Student: An aspartate sits on an exposed strand of this target, between a phenylalanine and a glycine, right where the binder docks. The target is a serine hydrolase domain-containing protein from a leotiomycete-type fungus (leotiomyceta), perhaps one domain of it.
Target: MDMLNPDDVDSAEREILQIAAEEGPFDGILGYSQGATLAAQVLIRYANENPFAAVDEMPFRFAVFINGATPGGLFALPDSEKPPQRVPLENIPEAALLFSVMKTTAGTTRLWPGRLSDGRGILTDGEVGMKLWNVDLDGIQIHVPTLHVRCLDDKSDYGEGLEKLCEPTLMSNYYHNNGHDFPRGNNELSTIAQLIRTTAERAL
Starting binder, 80 residues: MKEYESISISIDKEKEELNIKFKDKKTKKTEKETVKYSDLSKELKDDKEGGVTKFLVEKIFEAIEKGNRGVYFIPNRYIK

Modelled complex:
Amino acid sequence: MDMLNPDDVDSAEREILQIAAEEGPFDGILGYSQGATLAAQVLIRYANENPFAAVDEMPFRFAVFINGATPGGLFALPDSEKPPQRVPLENIPEAALLFSVMKTTAGTTRLWPGRLSDGRGILTDGEVGMKLWNVDLDGIQIHVPTLHVRCLDDKSDYGEGLEKLCEPTLMSNYYHNNGHDFPRGNNELSTIAQLIRTTAERAL
Amino acid sequence: MKEYESISISIDKEKEELNIKFKDKKTKKTEKETVKYSDLSKELKDDKEGGVTKFLVEKIFEAIEKGNRGVYFIPNRYIK
Repeated sequence: MDMLNPDDVDSAEREILQIAAEEGPFDGILGYSQGATLAAQVLIRYANENPFAAVDEMPFRFAVFINGATPGGLFALPDSEKPPQRVPLENIPEAALLFSVMKTTAGTTRLWPGRLSDGRGILTDGEVGMKLWNVDLDGIQIHVPTLHVRCLDDKSDYGEGLEKLCEPTLMSNYYHNNGHDFPRGNNELSTIAQLIRTTAERAL
Repeated sequence: MKEYESISISIDKEKEELNIKFKDKKTKKTEKETVKYSDLSKELKDDKEGGVTKFLVEKIFEAIEKGNRGVYFIPNRYIK
């Protein structure tokens, strides 16, 4: 899946929700790296499409994010934002995670950097926007219990933005020292397993 | 390397089994693996609920090590 391709992102999110409906019920969703970010995006998408769903009506009642990043969100540009202001990439540092991949892939996406009238940086093709969810602009977006497994010393750790979008009274954290990798120690695995059980128990 | 769209894990407490389903990204076909509690280590058997959760984490991390970057679905009923 290309996280900078809106069609890939939309398709992946819909397919996960379809699997949950067909193979479920499942109570939890877990992802690693890109999979963690995708899991967060699925939760936010469902909540936005179902604004009156209670926590126990969510497709997943808890989530585990291992080295996750700030989730992005697809949206149709409102007519009042068309055409969005085109800006140089260096002028929207708040989307640096999304835009760093553009430079690496040599412009393989049809999206370009723009800015909405409220100042938010986006990627867009003029009809569809891709934003990063931001707690200061959007508030808490994930209201189920969550476990965040992260390496704080990892230079590619973008998990702070994801944590801030999650309900803090329902959150557990495990901070490891394995870089942009996952923990493998027997004691680390036992601790993570216990934290998953604690997180799931909060969803009861 | 095989890519999975998702990995679904369920626990049958009556049969004392883990059921792992892998949905192939390209073919959309489901592959299945069943793991009996009797195949778990002694440590895992002595704390069945905790041991099953740790075994689940180990299997997820093995799949991640093999390059699976998809999502994993966790049934709550094995955690009780």
That aspartate is Asp27. What surrounds it, and how far can we trust what we say?

Tutor: Target strand residues Phe26 to Tyr32 form an edge that the binder's strand 4, residues 72 to 76, lies along. Nearby are greasy target side chains such as Ile16, Ile19, Leu38 and Phe60. The binder's helix 2 covers a second patch around the target's Phe182, Leu189 and Ala193. Structures and outcomes alike are computed, not measured: a model's score, not an assay, says which variant is better.

Student: Trial 1 combines Phe61→Trp and Ile64→Gln in helix 2 with Ile74→Asn in strand 4 and Ile79→Thr in the loop after it. Is the set expected to be affinity-enhancing or affinity-reducing?

Tutor: Expected to be reducing, so the starting design remains the incumbent. Phe61 had packed against the target's Phe182, Pro183 and Leu189, Ile64 against Tyr32 and Phe182, Ile74 against Leu30 and Phe62, and Ile79 against Phe62 and Ala200. The model settles on no reliable placement for the variant, so its new contacts can't be read. Three of the four substitutions swap a greasy side chain for a polar one, which plausibly hurts here.

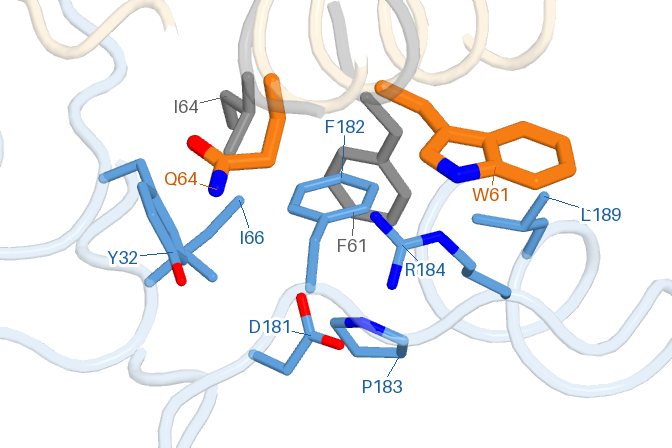
Phe61→Trp and Ile64→Gln near target Tyr32, Phe182, Pro183 and Leu189, with the old side chain gray, the new one orange and the target's residues blue. Only one of the repeated predictions is pictured each time, with dashes for its possible hydrogen bonds; the text goes by what most predictions agree on, which may be fewer bonds.

Student: Trial 2 has Tyr72→Phe and Pro75→Leu, both in strand 4. How should this variant be ranked against the incumbent in binding the target?

Tutor: Above it, by prediction, and it becomes the incumbent. Phe72 still packs on the target's Leu30, though the backbone hydrogen bond there is no longer seen. Leu75 only grazes Phe26 and Asp27, much as Pro75 grazed Asp27. Elsewhere, binder Asp47 gains a salt bridge with target Arg197, while Glu5, Ser8 and Lys23 lose contacts. One possible reason is that proline lacks the backbone N–H a strand normally uses, and leucine restores it. The two substitutions aren't separated.

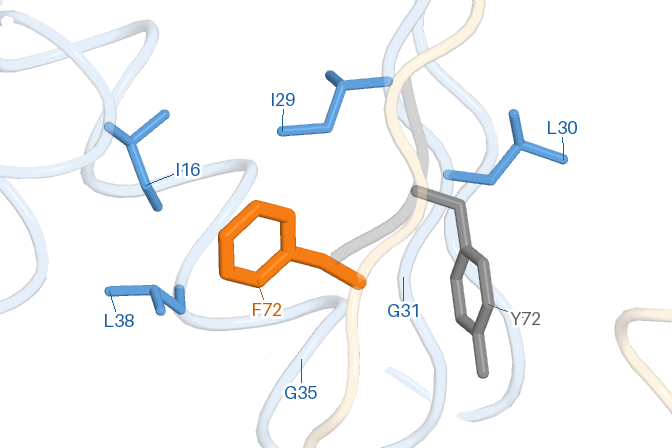
Tyr72→Phe beside target Ile16, Ile29, Leu30 and Leu38.

Student: Trial 3 takes Lys54→Gln and Ile64→Lys in helix 2, plus Phe73→Leu and Leu75→Phe in strand 4. I need a binder at least as good as the incumbent. Does this clear the bar?

Tutor: No, it is predicted to fall far short, and the incumbent stays. Lys54 had hydrogen-bonded to the target's Asn186 and Ser190, and Ile64 had packed on Tyr32 and Phe182. Residues 73 and 75 made only light contact. The variant's placement is again too uncertain to read. A charged lysine at 64, facing Phe182, is a likely problem, but the group can't prove it.

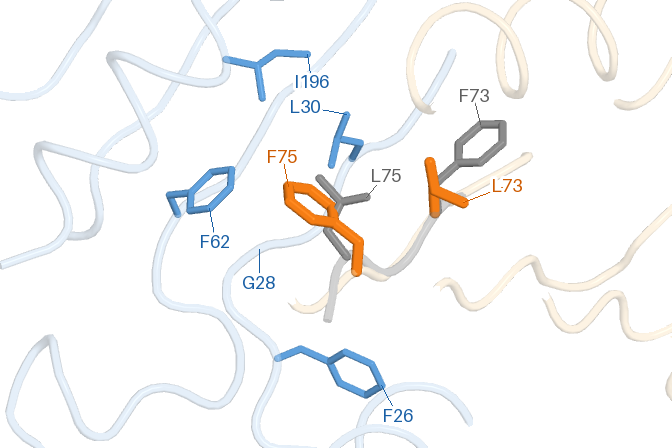
Leu75→Phe and Phe73→Leu near target Phe26, Gly28, Leu30 and Phe62.

Student: Trial 4 pairs Gly70→Thr, in the loop before strand 4, with Phe72→Ile. True or false: the binder is no longer predicted to bind the target as well as the incumbent.

Tutor: False; it is predicted to bind just as well, though not better, so the incumbent is kept. Gly70 barely reached the target's Gly35, whereas Thr70 rests on Gln34. Phe72 had packed on Leu30; Ile72 instead meets Ile16, Ile29, Leu38 and Ala39. Isoleucine is also greasy, which may be why the exchange costs nothing visible.

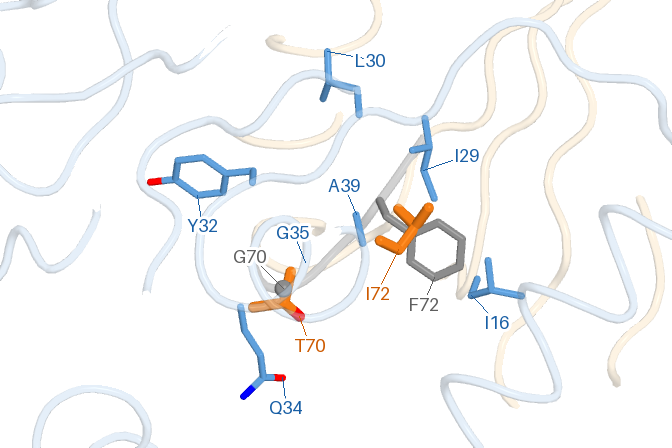
Phe72→Ile and Gly70→Thr near target Ile16, Leu30, Gln34 and Ala39.

Student: Trial 5 brings Glu49→Ile and Ile60→Leu in helix 2, and Ile79→Met in the last loop. Enhancing or reducing?

Tutor: Expected to be reducing; the incumbent is unchanged. Ile49 packs on the target's Arg197, which Glu49 only brushed, and Leu60 keeps the contact with Leu30. Met79, however, holds only Ala200, where Ile79 also touched Asp27 and Leu204. That lost contact may contribute, but no substitution is isolated.

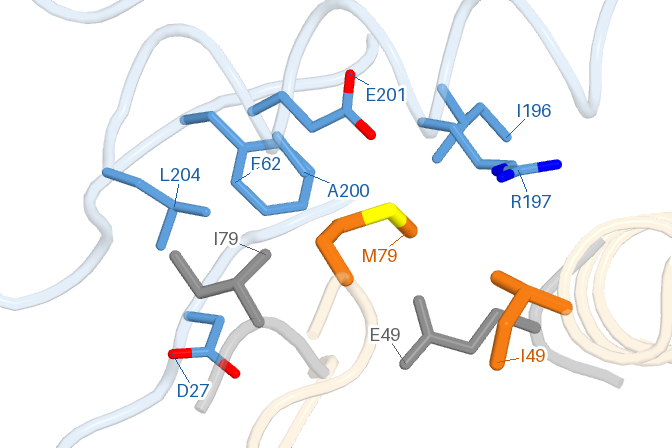
Ile79→Met and Glu49→Ile near target Asp27, Arg197, Ala200 and Leu204.

Student: Trial 6 has Phe73→Glu in strand 4 and Ile79→Val in the loop. Where should it rank against the incumbent?

Tutor: Far below it, by prediction, so nothing is carried forward. Phe73 had only light contact with the target's Gly28 and Ile29; Glu73 lies against Phe26. Val79 loses steady contact with the target altogether. Putting a negative charge against a greasy phenylalanine is probably unfavorable, though the shorter side chain at 79 could matter as much.

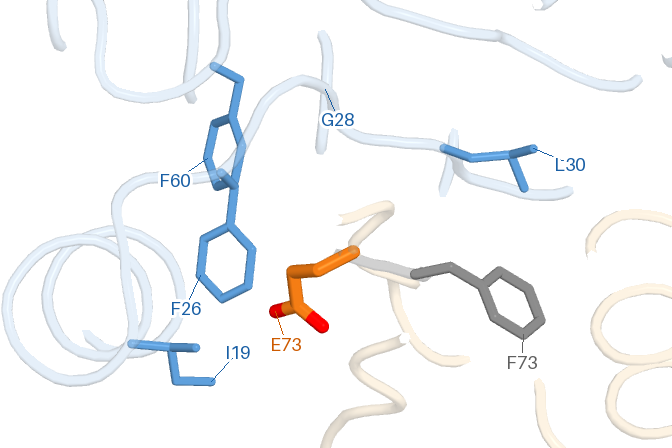
Phe73→Glu near target Ile19, Phe26, Gly28 and Phe60.

Student: Trial 7 combines Ile74→Leu in strand 4 with Arg77→Gly and Ile79→Leu in the loop. Does it clear the incumbent's bar?

Tutor: Yes, and it is predicted to surpass it by a wide margin, becoming the new incumbent. Ile74 barely met the target's Phe26 and Gly28; Leu74 packs among Ile16, Phe26, Ile29 and Phe60. Leu79 keeps Asp27, Ala200 and Leu204, adds Arg61 and Ala203, and gains a backbone hydrogen bond to Asp27. Gly77 keeps the backbone hydrogen bond to Asp27 that Arg77 made. The fuller greasy contact at 74 and 79 is the likely source, without saying which matters more.

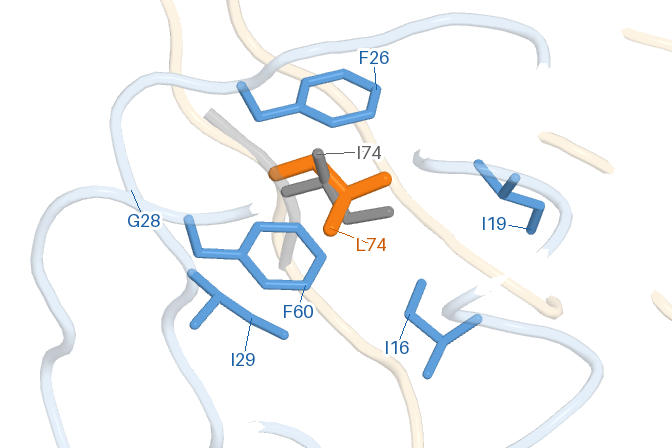
Ile74→Leu among target Ile16, Phe26, Ile29 and Phe60.

Student: Trial 8 is Leu74→Phe in strand 4 with Tyr78→Phe in the loop. True or false: the binder is predicted to bind less well than the incumbent.

Tutor: False; the prediction puts them level, and the incumbent stays. Phe74 keeps all of Leu74's target contacts and adds Ile19, while neighboring Phe72 lets go of Ile29 and Ala39. Phe78 keeps the backbone hydrogen bond to Asp27 and the packing on Phe62, Ile196 and Ala200. The tyrosine's hydroxyl made no listed contact, which fits its loss being harmless.

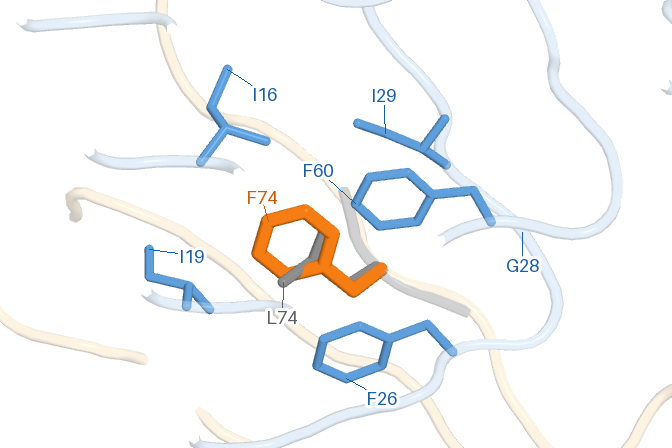
Leu74→Phe among target Ile16, Ile19, Phe26 and Phe60.

Student: Trial 9 puts Thr53→Val in helix 2 together with Phe72→Ile in strand 4. Enhancing or reducing?

Tutor: Expected to be reducing, so the incumbent holds. Val53 keeps the target's Ala193 but loses Ile196 and Arg197. Ile72 keeps Phe72's contacts with Ile16, Ile29, Leu38 and Ala39 and adds Gly35. Lys23 also loses its salt bridge with target Glu23, while Lys28 gains one with Glu15. The reduced contact at 53 may explain part of it; Phe72→Ile came out level in trial 4, in a different background.

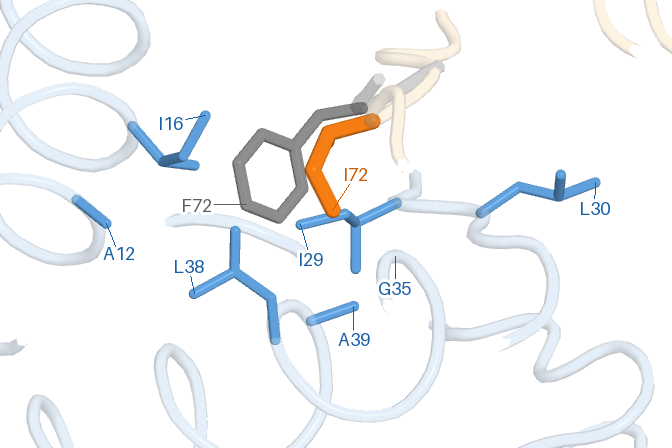
Phe72→Ile near target Ile16, Ile29, Leu38 and Ala39.

Student: Trial 10 has Lys23→Tyr in strand 2 and Glu49→Leu in helix 2. How does it rank against the incumbent?

Tutor: Below it, by prediction; the incumbent stays. Tyr23 packs on the target's Ile19 but gives up Lys23's salt bridge with Glu23, which binder Lys21 picks up instead. Leu49 still packs on Arg197 but can't form Glu49's salt bridge with it. Losing opposite charges facing the target is the likeliest cost.

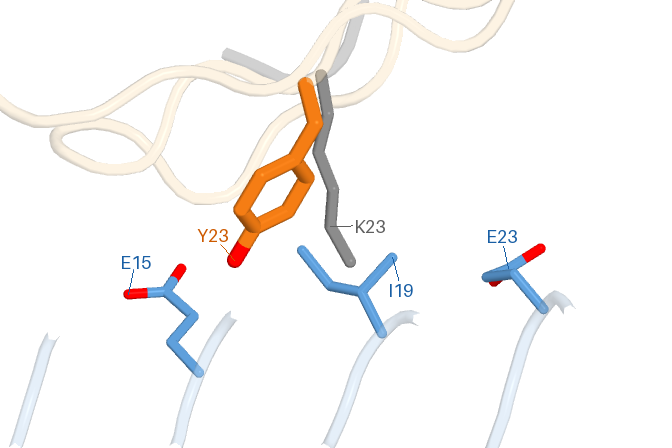
Lys23→Tyr near target Glu15, Ile19 and Glu23.

Student: Trial 11 takes Ser8→Trp in strand 1, Ile64→Glu in helix 2, and Leu75→Asn and Asn76→Ile in strand 4. Does it clear the bar?

Tutor: No, it is predicted to fall far short, and the incumbent remains. Trp8 packs on the target's Ile19 and Phe26, yet Glu64 loses Phe182 and keeps only Tyr32. Asn75 gives up the backbone pairing with Asp27 and Gly28 and the packing on Phe62, though its side chain hydrogen-bonds to Asp27's backbone. Ile76 takes up Phe62. The whole binder shifts, so blame is hard to assign; a charge at 64 beside Phe182 is one suspect.

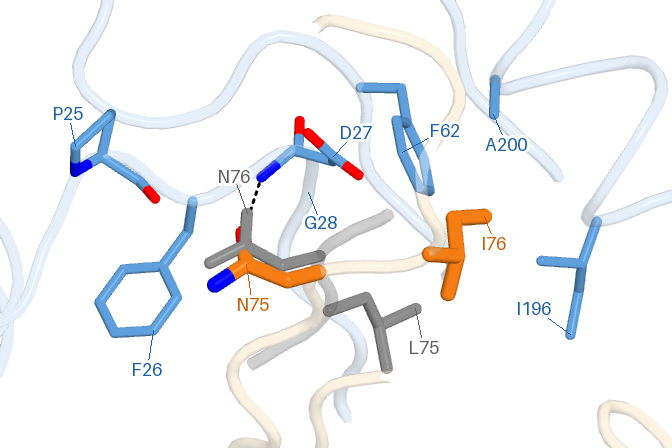
Leu75→Asn and Asn76→Ile near target Phe26, Asp27, Gly28 and Phe62.

Student: Trial 12 has Glu43→Arg in helix 1, Lys54→Arg and Glu65→Lys in helix 2, and Phe73→Val in strand 4. True or false: it is predicted to bind less well than the incumbent.

Tutor: True, and by a large margin; the incumbent stays. Arg43 finds no steady target contact. Arg54 keeps Asn186 but loses Ser190. Lys65 loses both Glu65's salt bridge with target Arg184 and its packing on Phe182. Val73 keeps the backbone pairing with Leu30 but not the packing. Replacing a negative charge with a positive one near Arg184 may hurt, but four substitutions are tangled together.

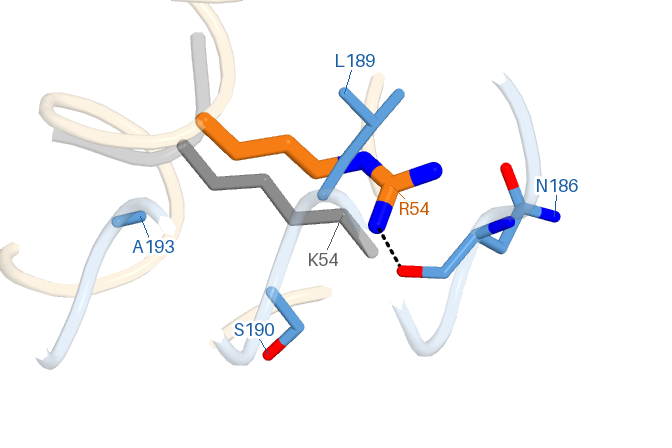
Lys54→Arg near target Asn186, Leu189 and Ser190.

Student: Trial 13 combines Gly70→Gln in the loop with Phe73→Asn, Leu75→Asn and Asn76→Tyr in strand 4. Enhancing or reducing?

Tutor: Expected to be neither: it is level, and the incumbent is kept. Gln70 pairs by backbone with the target's Tyr32 and packs on it. Asn73 trades Leu30 for Phe26, and Asn75 has only faint contact. Tyr76 packs on Phe62, Ile196 and Ala200, which may compensate for the greasy contact lost at 75.

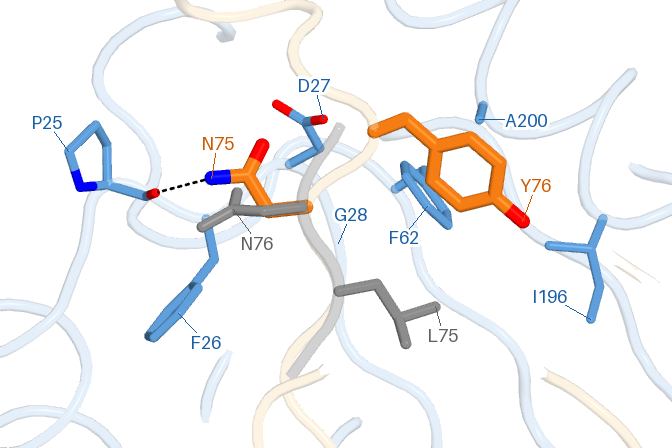
Asn76→Tyr and Leu75→Asn near target Phe26, Phe62, Ile196 and Ala200.

Student: Trial 14 has Thr53→Ile in helix 2, with Leu74→His and Leu75→His in strand 4. Where does it rank?

Tutor: Far below the incumbent, by prediction, so the incumbent stays. Ile53 keeps the same target contacts as Thr53. His74 pairs by backbone with Asp27 and Gly28 but loses all of Leu74's packing. His75 hydrogen-bonds to Pro25's backbone and leaves Phe62. Polar histidine is probably a poor replacement for leucine in greasy surroundings.

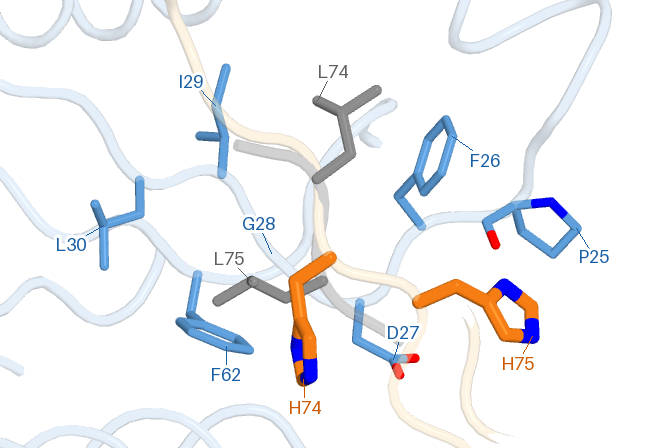
Leu74→His and Leu75→His near target Pro25, Phe26, Asp27 and Phe62.

Student: Trial 15 brings Ser8→Thr in strand 1, Phe55→Ala and Phe61→Lys in helix 2, and Tyr78→Phe in the loop. Is it at least as good as the incumbent?

Tutor: Yes, and it is predicted to surpass it, so it takes over as incumbent. Thr8 packs on the target's Phe26, which Ser8 barely met. Residue 55 touches nothing steadily before or after. Lys61 gives up Ile66, Pro183 and Ile192, keeps Phe182 and Leu189, and adds Arg184. Phe78 keeps its contacts and adds packing on Asp27. Val57 gains Phe182 and Leu189, while Glu65 loses its salt bridge with Arg184. Lysine's long carbon chain can still lie on greasy neighbors, but the contacts don't show which substitution helps.

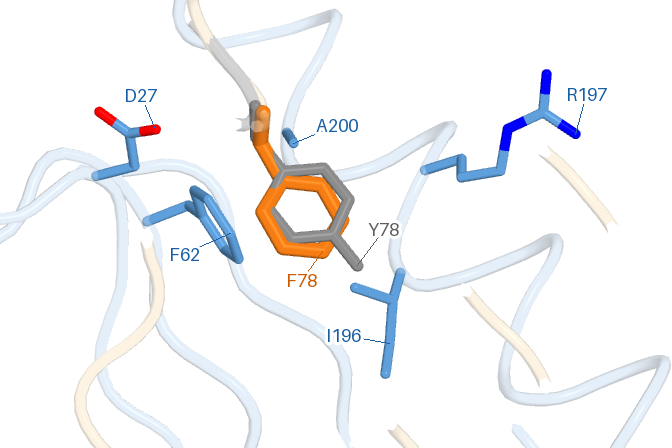
Tyr78→Phe near target Asp27, Phe62, Ile196 and Ala200.

Student: Trial 16 has Ile60→Leu and Lys61→His in helix 2, plus Phe78→Tyr and Leu79→Thr in the loop. True or false: it is predicted to bind less well than the incumbent.

Tutor: True, and by a large margin; the incumbent stands. Leu60 keeps the target's Leu30 and Phe182. His61 gains a hydrogen bond to Arg184 but loses Leu189. Tyr78 retains most of Phe78's contacts. Thr79 loses the backbone hydrogen bond to Asp27 and nearly all its packing, with only a trace left at Leu204. Threonine, smaller and more polar, probably fills that spot poorly.

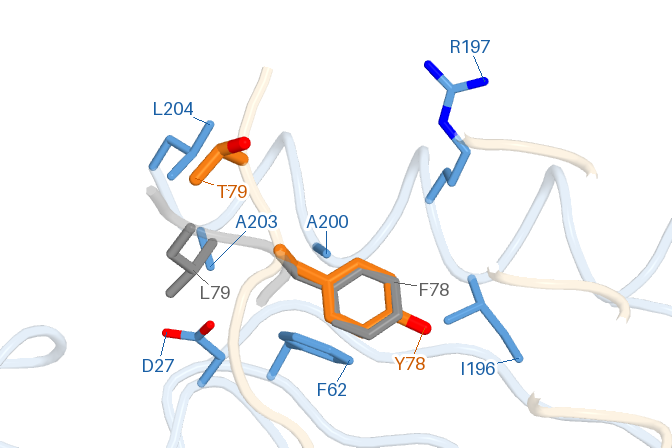
Phe78→Tyr and Leu79→Thr near target Asp27, Arg61, Ala200 and Leu204.

Student: Which design is best overall?

Tutor: The one from trial 15, predicted to be far better than the starting design.
Best design: MKEYESITISIDKEKEELNIKFKDKKTKKTEKETVKYSDLSKELKDDKEGGVTKALVEKIKEAIEKGNRGVFFLLNGFLK

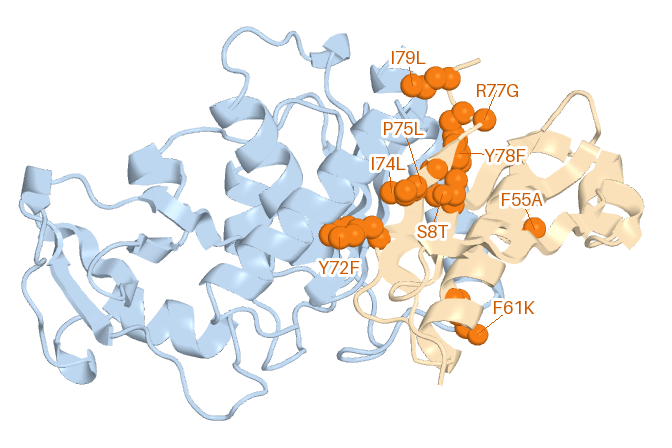
The whole complex, target pale blue and binder pale orange, with side chains that differ from the start as orange spheres.

Student: So what does this target want from a binder?

Tutor: The predictions favor a greasy strand 4 along the target's Phe26 to Leu30 edge. Leucine suits 74, with phenylalanine tolerated; asparagine and histidine appear only in losing groups. Phenylalanine suits 72, while isoleucine gives mixed results. At 75, leucine is favored, and asparagine's results vary with its companions. Position 73 favors phenylalanine and seems a poor place for a charge.

In the loop, leucine at 79 is the clearest preference: methionine, valine and threonine all sit in losing groups. Position 78 wants an aromatic, and 77 contributes through its backbone.

On helix 2, keep isoleucine at 64, since glutamine, lysine and glutamate all come with losses. Keep Lys54 for Asn186 and Ser190, and Thr53 beside Ala193. Lysine at 61 belongs to the best design, though its own effect is unproven. Finally, match charges: Glu49 toward target Arg197, and Lys21 and Lys23 toward target Glu23. Avoid polar or shortened side chains where the target is greasy, and remember that most of these substitutions were tested in groups, so each preference is a lead rather than a proof.